Redesigning a minibinder for ferredoxin

The target is ferredoxin from Neobacillus cucumis.

Target sequence: MTKKFTIVDRDTCIACGACFVSAPEVFEYDDDGISFVYLDKNQGNVEIPEESIEDVIEAYDGCPSGSIKISNEPFNSDPGKFE

Starting binder: PSEYVEKGKKLMKENPPKNKELAKEMKENGLKEVAKKVAKELGLSWVEAASYVFQVFVEAKKAAENS

Predicted complex (target, then binder):
């Protein structure tokens, strides 16, 4: 049914790389190891490809700092939009 | 710096021959499968294993870029 969007809260990310390991087709990392959603430069406005949803949920569940966010609505570059 | 990042870097620096094996396995099987195997073999949590594998991957990528 539903569209899903994801974003990284780069202010709370601890650079452990777990989300990249879980979903390398969605998450990338910068020179400091801080993750971001590659698809749209971490704006959280592009639908997660259906084939990647399971991996993104795994990244969400495995993030030790809770920095991976998932929503049925676009984030508009605000990781805290739905909190 | 998080404890996970520091532990991953420590494991990477202490195990150079293992790092080469892991880098090869990542190319063949992907990082996730390698991290699962590492977690089981070394008795690590998922985050600890993923962080170690991530550090190995980052270093291998840097080495390739600098050839």
């Amino acid at each position: 049914m539903t569209k899903k969007f994801t974003i990284v809260d780069r202010d709370t990310c601890i650079a452990c790389g777990a989300c990249f390991v879980s979903a390398p087709e969605v998450f990338e990392y910068d020179d400091d190891g801080i993750s971001f959603v590659y698809l749209d430069k971490n704006q959280g406005n592009v639908e997660i490809p259906e084939e990647s949803i399971e991996d993104v949920i795994e990244a969400y569940d495995g993030c030790p700092s809770g920095s991976i966010k998932i929503s049925n609505e676009p984030f508009n570059s605000d990781p805290g939009k739905f909190e | 710096p998080s404890e996970y990042v520091e532990k991953g870097k420590k494991l990477m620096k202490e195990n150079p021959p293992k790092n080469k094996e892991l880098a090869k396995e990542m190319k063949e099987n992907g990082l996730k499968e390698v991290a699962k195997k590492v977690a089981k073999e070394l008795g690590l949590s998922w985050v600890e294993a993923a962080s170690y594998v991530f550090q190995v991957f980052v270093e291998a990528k840097k080495a390739a870029e600098n050839s």

All structures and effects here are computed, with each outcome resting on how a predicted interface is rated rather than on a measurement.

1. The first mutant is V47->F/S51->G/F54->I/Q55->N, all in the binder's fourth helix. V47 rests on the target's P64 and S51 on its C16, Q55 grazes its A15, and F54 covers its C16, G17, F20 and Y29. Computed binding drops sharply, so the starting design remains the current lead. The model cannot place this mutant reliably, leaving no new contacts to read. Losing the broad F54 ring is a plausible cause, though any of the four substitutions could contribute.

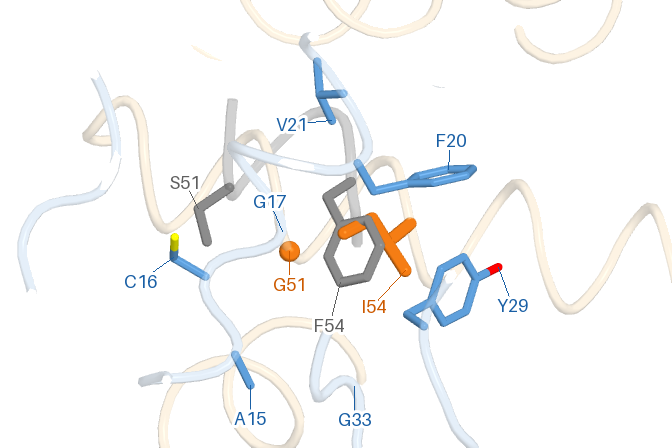
F54->I and S51->G near the target's C16, G17, F20 and Y29, with old side chains in gray, new ones in orange and target residues in blue. These views use one predicted model apiece and draw its polar contacts as dashes; the discussion ignores those that don't recur across predictions.

2. S2->A/Y4->W changes the binder's N-terminal end, where both residues touch the target's I14 and Y4 also reaches its P64. The modelled interaction gets weaker. A2 has no lasting contact, and W4 keeps the target's I14 but trades P64 for C16. Farther off, the binder's K32 loses a hydrogen bond and its F54 leaves C16, which suggests that the whole fit is disturbed.

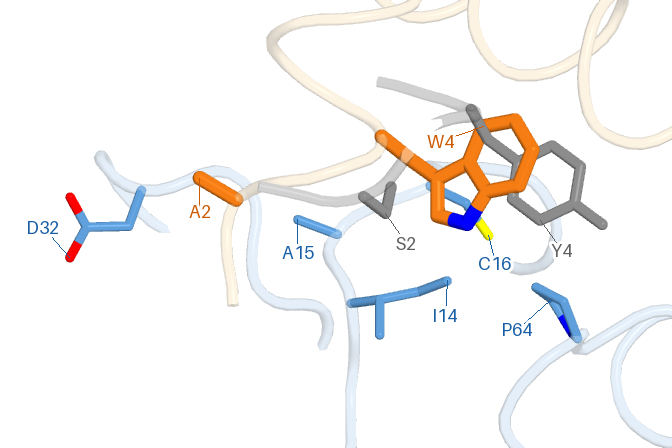
Y4->W and S2->A beside the target's I14, C16 and P64.

3. L31->I/K32->E falls in the third helix. L31 lies against the target's F20 and V21, while K32 hydrogen-bonds to the backbone of its S22 and forms salt bridges with its D55 and E58. The result is a large predicted loss. E32 finds no steady partner, I31 holds only V21, and the binder shifts, bringing its K9 to the target's D32. Putting a negative charge beside acidic residues is the likeliest problem.

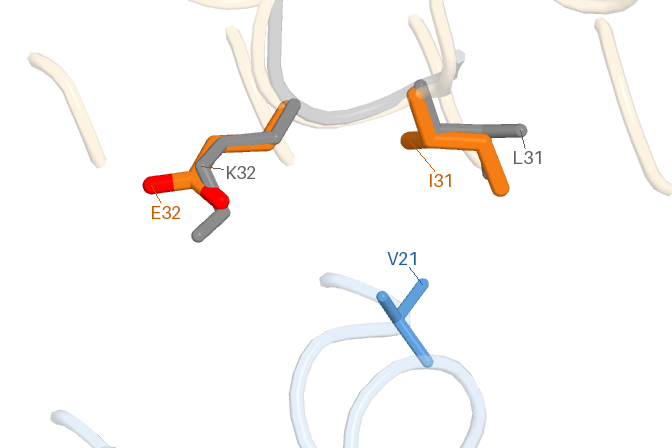
K32->E and L31->I near the target's V21, with the old binder laid onto the new pose.

4. Y4->E/K32->N/F57->L/K61->T spans three helices. Y4 meets the target's I14 and P64, K32 its S22, D55 and E58, and F57 its F20 and Y29, while K61 skims its E28 and Y29. This mutant comes out far behind in the prediction, with no dependable binding position. Removing two aromatic rings and the salt-bridging lysine together probably takes away too much of what locates the binder.

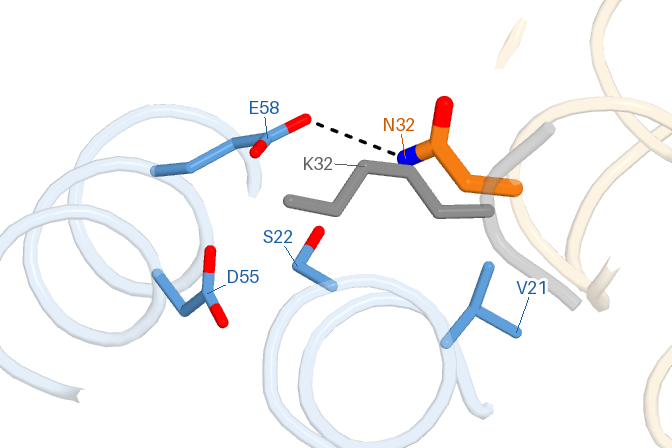
K32->N with the target's V21, S22, D55 and E58.

5. In K9->L/L31->I/K36->R/W46->F, neither lysine has a steady target contact to begin with. L31 touches the target's F20 and V21, and W46 its V21. Computed binding goes up, and this mutant becomes the current lead. R36 forms a salt bridge with the target's E58, and I31 adds P24 to its hydrophobic neighbors. F46 only brushes the surface, and L9 stays clear. The extra charge pair and wider packing may both help, though neither is tested alone. Isoleucine is evidently acceptable at 31, which points back to E32 in mutant 3.

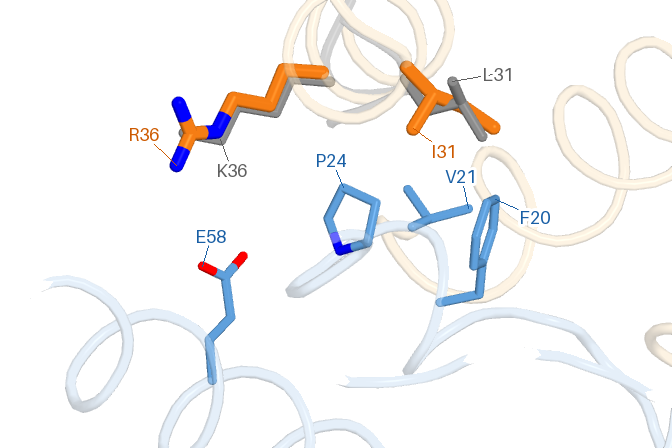
L31->I and K36->R facing the target's F20, V21, P24 and E58.

6. I31->F/F57->Y enlarges two residues that flank the target's F20, with I31 also touching its V21 and P24, and F57 its Y29. The prediction shows a loss against the current lead. Both new side chains keep the same partners, so the contacts do not explain the result.

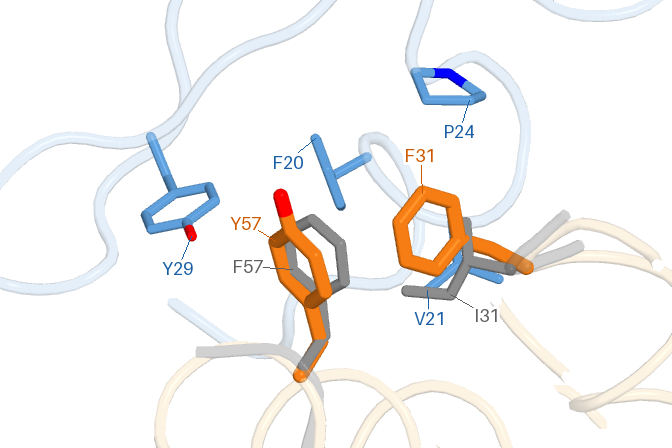
I31->F and F57->Y around the target's F20, V21, P24 and Y29.

7. Next is S51->R/F57->M. In the current lead, S51 is only lightly in touch with the target's C16, and F57 leans on its F20 and Y29. The modelled interaction gets much weaker. Yet R51 reaches C16 and hydrogen-bonds to the backbone of the target's A15, and M57 keeps both aromatic neighbors, while the binder's I31 slips off P24. The long arginine may crowd a close approach, or methionine may be a poor stand-in for a flat ring.

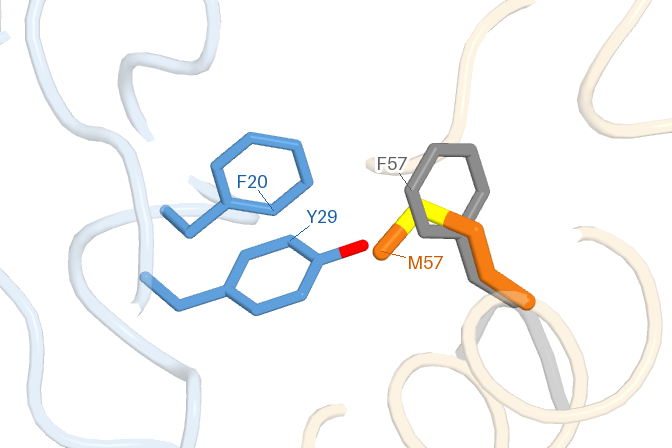
F57->M against the target's F20 and Y29.

8. R36->Y/F46->Y/F54->M/F57->W replaces the arginine paired with the target's E58, a phenylalanine hovering near its V21 and S22, and the two rings that share its F20 and Y29. Computed binding falls steeply. Y36 and Y46 hydrogen-bond to the target's E58 and S22, but M54 loses C16 and F20, and W57 loses Y29. The binder's K32 also gives up its backbone hydrogen bond. The new polar contacts seem unable to pay for a lost salt bridge and thinner central packing.

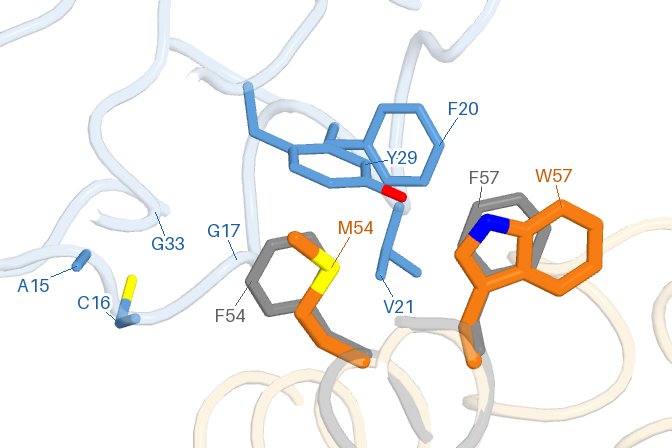
F54->M and F57->W over the target's C16, G17, F20 and Y29.

9. Y4->W/F46->H alters the tyrosine lying on the target's I14 and P64, and the phenylalanine that skims its V21, S22 and E58. This mutant comes out behind in the prediction. W4 keeps both partners and adds the target's C16, H46 stays marginal, and the binder's K32 loses its packing against S22. The contacts give no clear cause, but tryptophan at 4 has now appeared in two predicted losses.

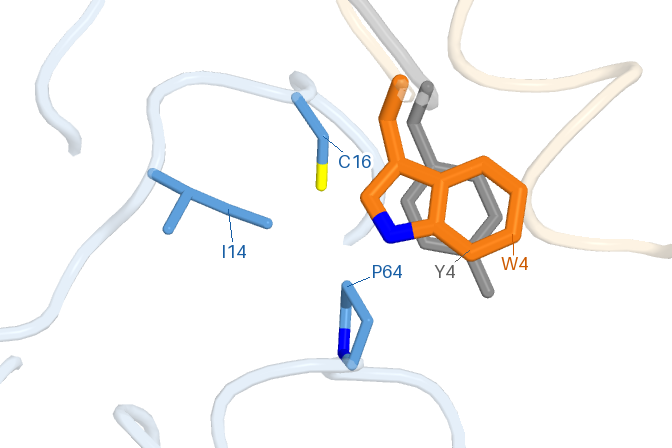
Y4->W beside the target's I14, C16 and P64.

10. Q55->G/A63->E involves two fourth-helix residues with no steady hold on the target. The modelled interaction weakens. Neither replacement makes contact, so the cause may be indirect: glycine could loosen the helix that carries the binder's F54 and F57, and added negative charge may suit this acidic target poorly.

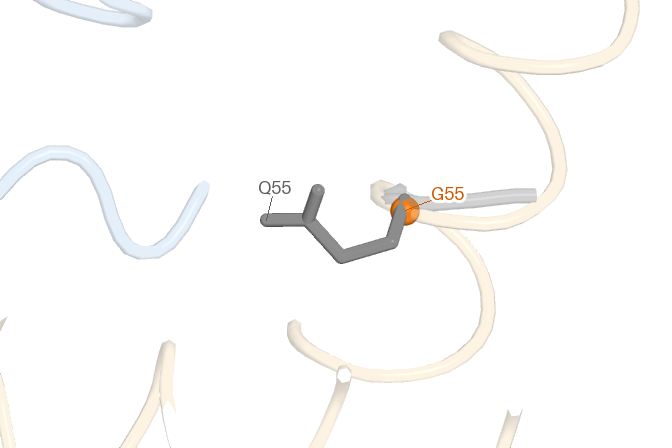
Q55->G, with no target residue close enough to be drawn.

11. In S2->R/K32->P, the serine touches the target's I14 and the lysine engages its S22, D55 and E58. A large predicted loss follows. R2 makes only glancing contacts, and P32 settles against the target's P24 without the hydrogen bond or salt bridges. Proline also tends to disrupt a helix. As in mutants 3 and 4, losing the lysine is a likely part of the cost.

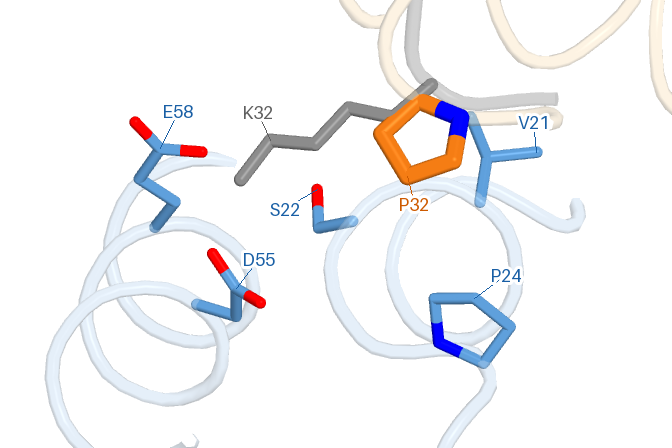
K32->P near the target's S22, P24, D55 and E58.

12. V47->I/F54->W adds bulk to the valine on the target's P64 and to the ring covering its C16, G17, F20 and Y29. Computed binding goes down a long way. I47 gains the target's A18, and W54 keeps all the old partners while hydrogen-bonding to the backbone of A15, but the binder's V58 comes off Y29. Larger side chains may prop the helix out of its best position even as they add contacts.

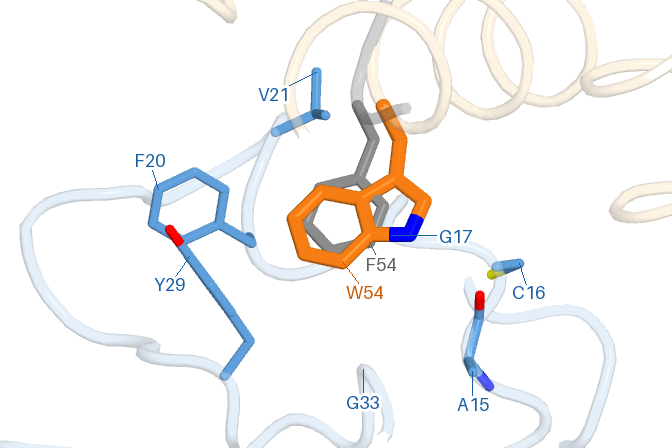
F54->W among the target's A15, C16, G17, F20 and Y29.

13. V5->I/I31->A grows one residue and shrinks another. V5 grazes the target's I14, A15 and C16, and I31 sits against its F20, V21 and P24. The prediction puts this mutant far behind the current lead. I5 makes firmer contact with A15 and C16, but A31 reaches only V21. Alanine probably leaves that hydrophobic patch underfilled.

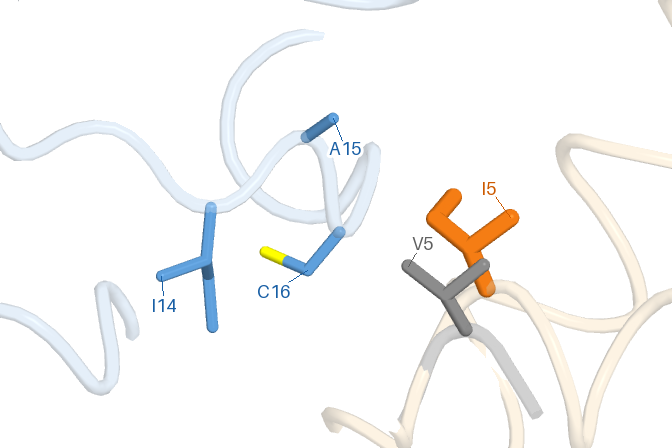
V5->I next to the target's I14, A15 and C16.

14. A23->I/F57->Y pairs a second-helix residue that has no steady target contact with the ring on the target's F20 and Y29. The modelled interaction gets stronger, making this the current lead. I23 stays off the target and Y57 keeps the same partners, so the contacts do not account for the gain. Isoleucine may improve the binder's own packing. Since Y57 can be accommodated, F31 becomes the likelier culprit in mutant 6.

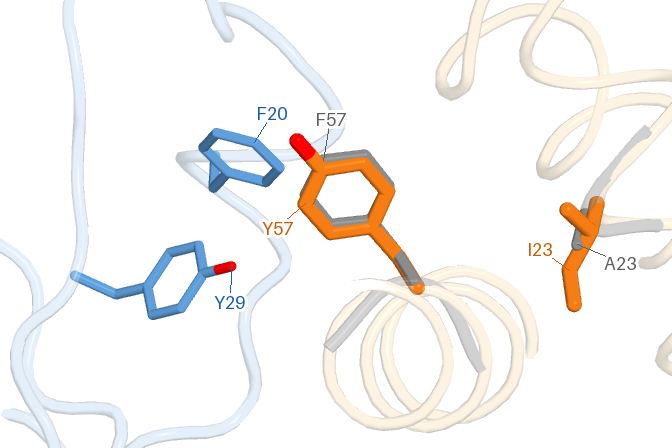
F57->Y and A23->I, with the target's F20 and Y29.

15. L42->F/S51->A changes a third-helix leucine that does not engage the target, and a serine that in the current lead hydrogen-bonds to the backbone of the target's C16. The result is a predicted gain, and both substitutions carry forward. A51 gives up the hydrogen bond and just brushes C16, F42 makes no steady contact, and the binder's V5 now rests on the target's A15. Alanine favors helices and phenylalanine may fill out the binder's interior, so either could help it seat better.

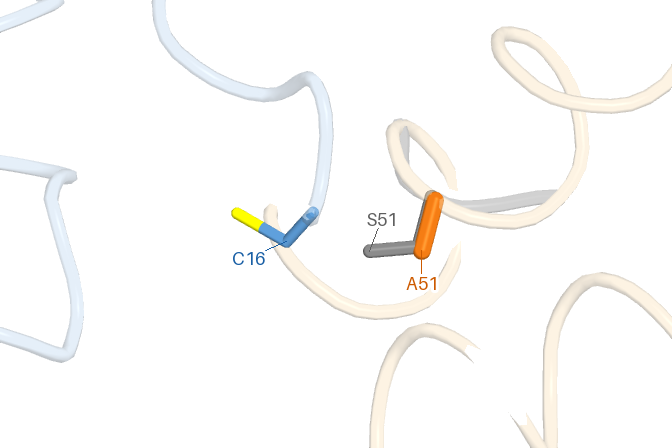
S51->A beside the target's C16.

16. Y4->L/F54->H replaces two rings, with Y4 now spanning the target's I14, C16 and P64, and F54 its C16, G17, F20 and Y29. Computed binding is much lower. L4 loses I14, H54 loses C16 and F20, and the binder's V5 leaves A15. Histidine is smaller and more polar than phenylalanine, and probably covers this hydrophobic center poorly.

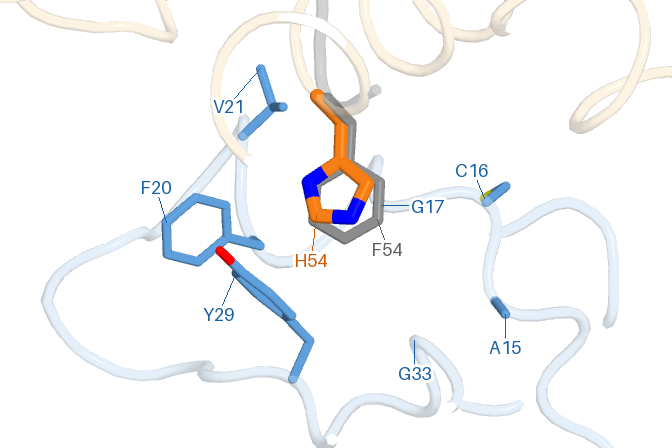
F54->H over the target's C16, G17, F20 and Y29.

17. In G8->A/K27->E/F46->M/A51->S, G8 and K27 have no steady target contact. F46 skims the target's A18, V21 and S22, and A51 its C16. The mutant comes out behind in the prediction. A8, E27 and M46 stay off the target, while S51 regains its hydrogen bond to the C16 backbone. However, the binder's Y4, V5 and I31 lose touch with C16, A15 and P24, respectively. That hydrogen bond appears not to offset the lost packing, though no single substitution can be blamed.

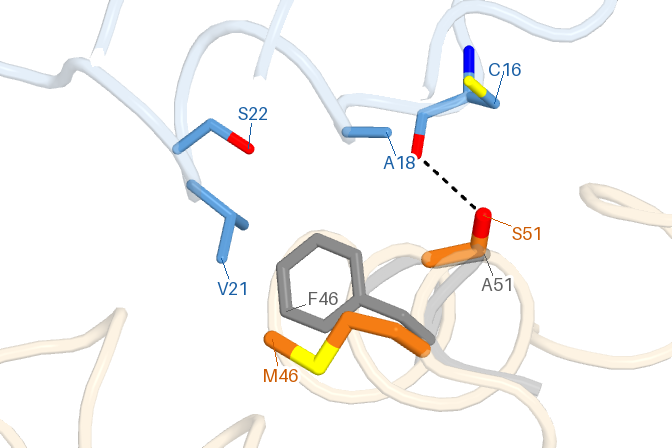
F46->M and A51->S near the target's C16, A18, V21 and S22.

The best design overall is mutant 15, which carries K9->L/A23->I/L31->I/K36->R/L42->F/W46->F/S51->A/F57->Y. It comes out far ahead of the starting design in the prediction, and its interface is modelled with confidence.

Final binder: PSEYVEKGLKLMKENPPKNKELIKEMKENGIKEVARKVAKEFGLSFVEAAAYVFQVYVEAKKAAENS

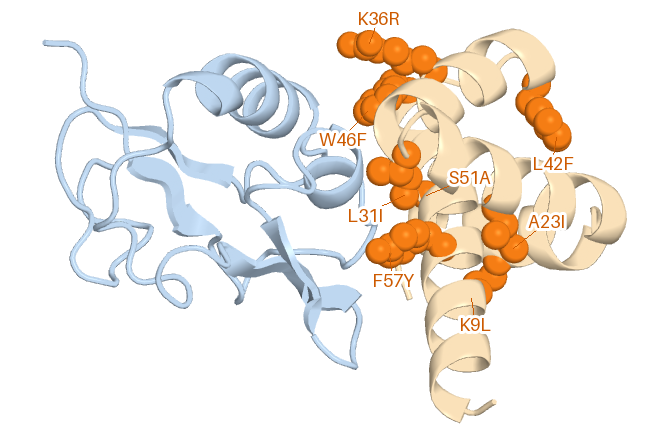
The final complex, with the target in pale blue, the binder in pale orange and the side chains that differ from the start as orange spheres.

The predictions favor a binder that covers this ferredoxin's hydrophobic patch with closely sized side chains. At the center, the binder's F54 lies across the target's C16, G17, F20 and Y29, and every mutant that replaces it, always alongside other substitutions, suffers a large predicted loss. Phenylalanine or tyrosine suits binder position 57, with V58 backing it up on the target's Y29. A medium aliphatic residue such as isoleucine at 31 fits the target's F20, V21 and P24. The binder's Y4 and V47 hold the edge around the target's P64, while small residues at 50 and 51 let the fourth helix lie close.

Beside this patch, the predictions favor positive charge, with the binder's K32 pairing with the target's D55 and E58, and its R36 also meeting E58. They argue against losing that lysine, putting tryptophan at 4 or 54, using alanine or phenylalanine at 31, and introducing glycine or proline into the contacting helices. An added hydrogen bond is no assurance of a predicted gain, especially where hydrophobic packing is lost in exchange.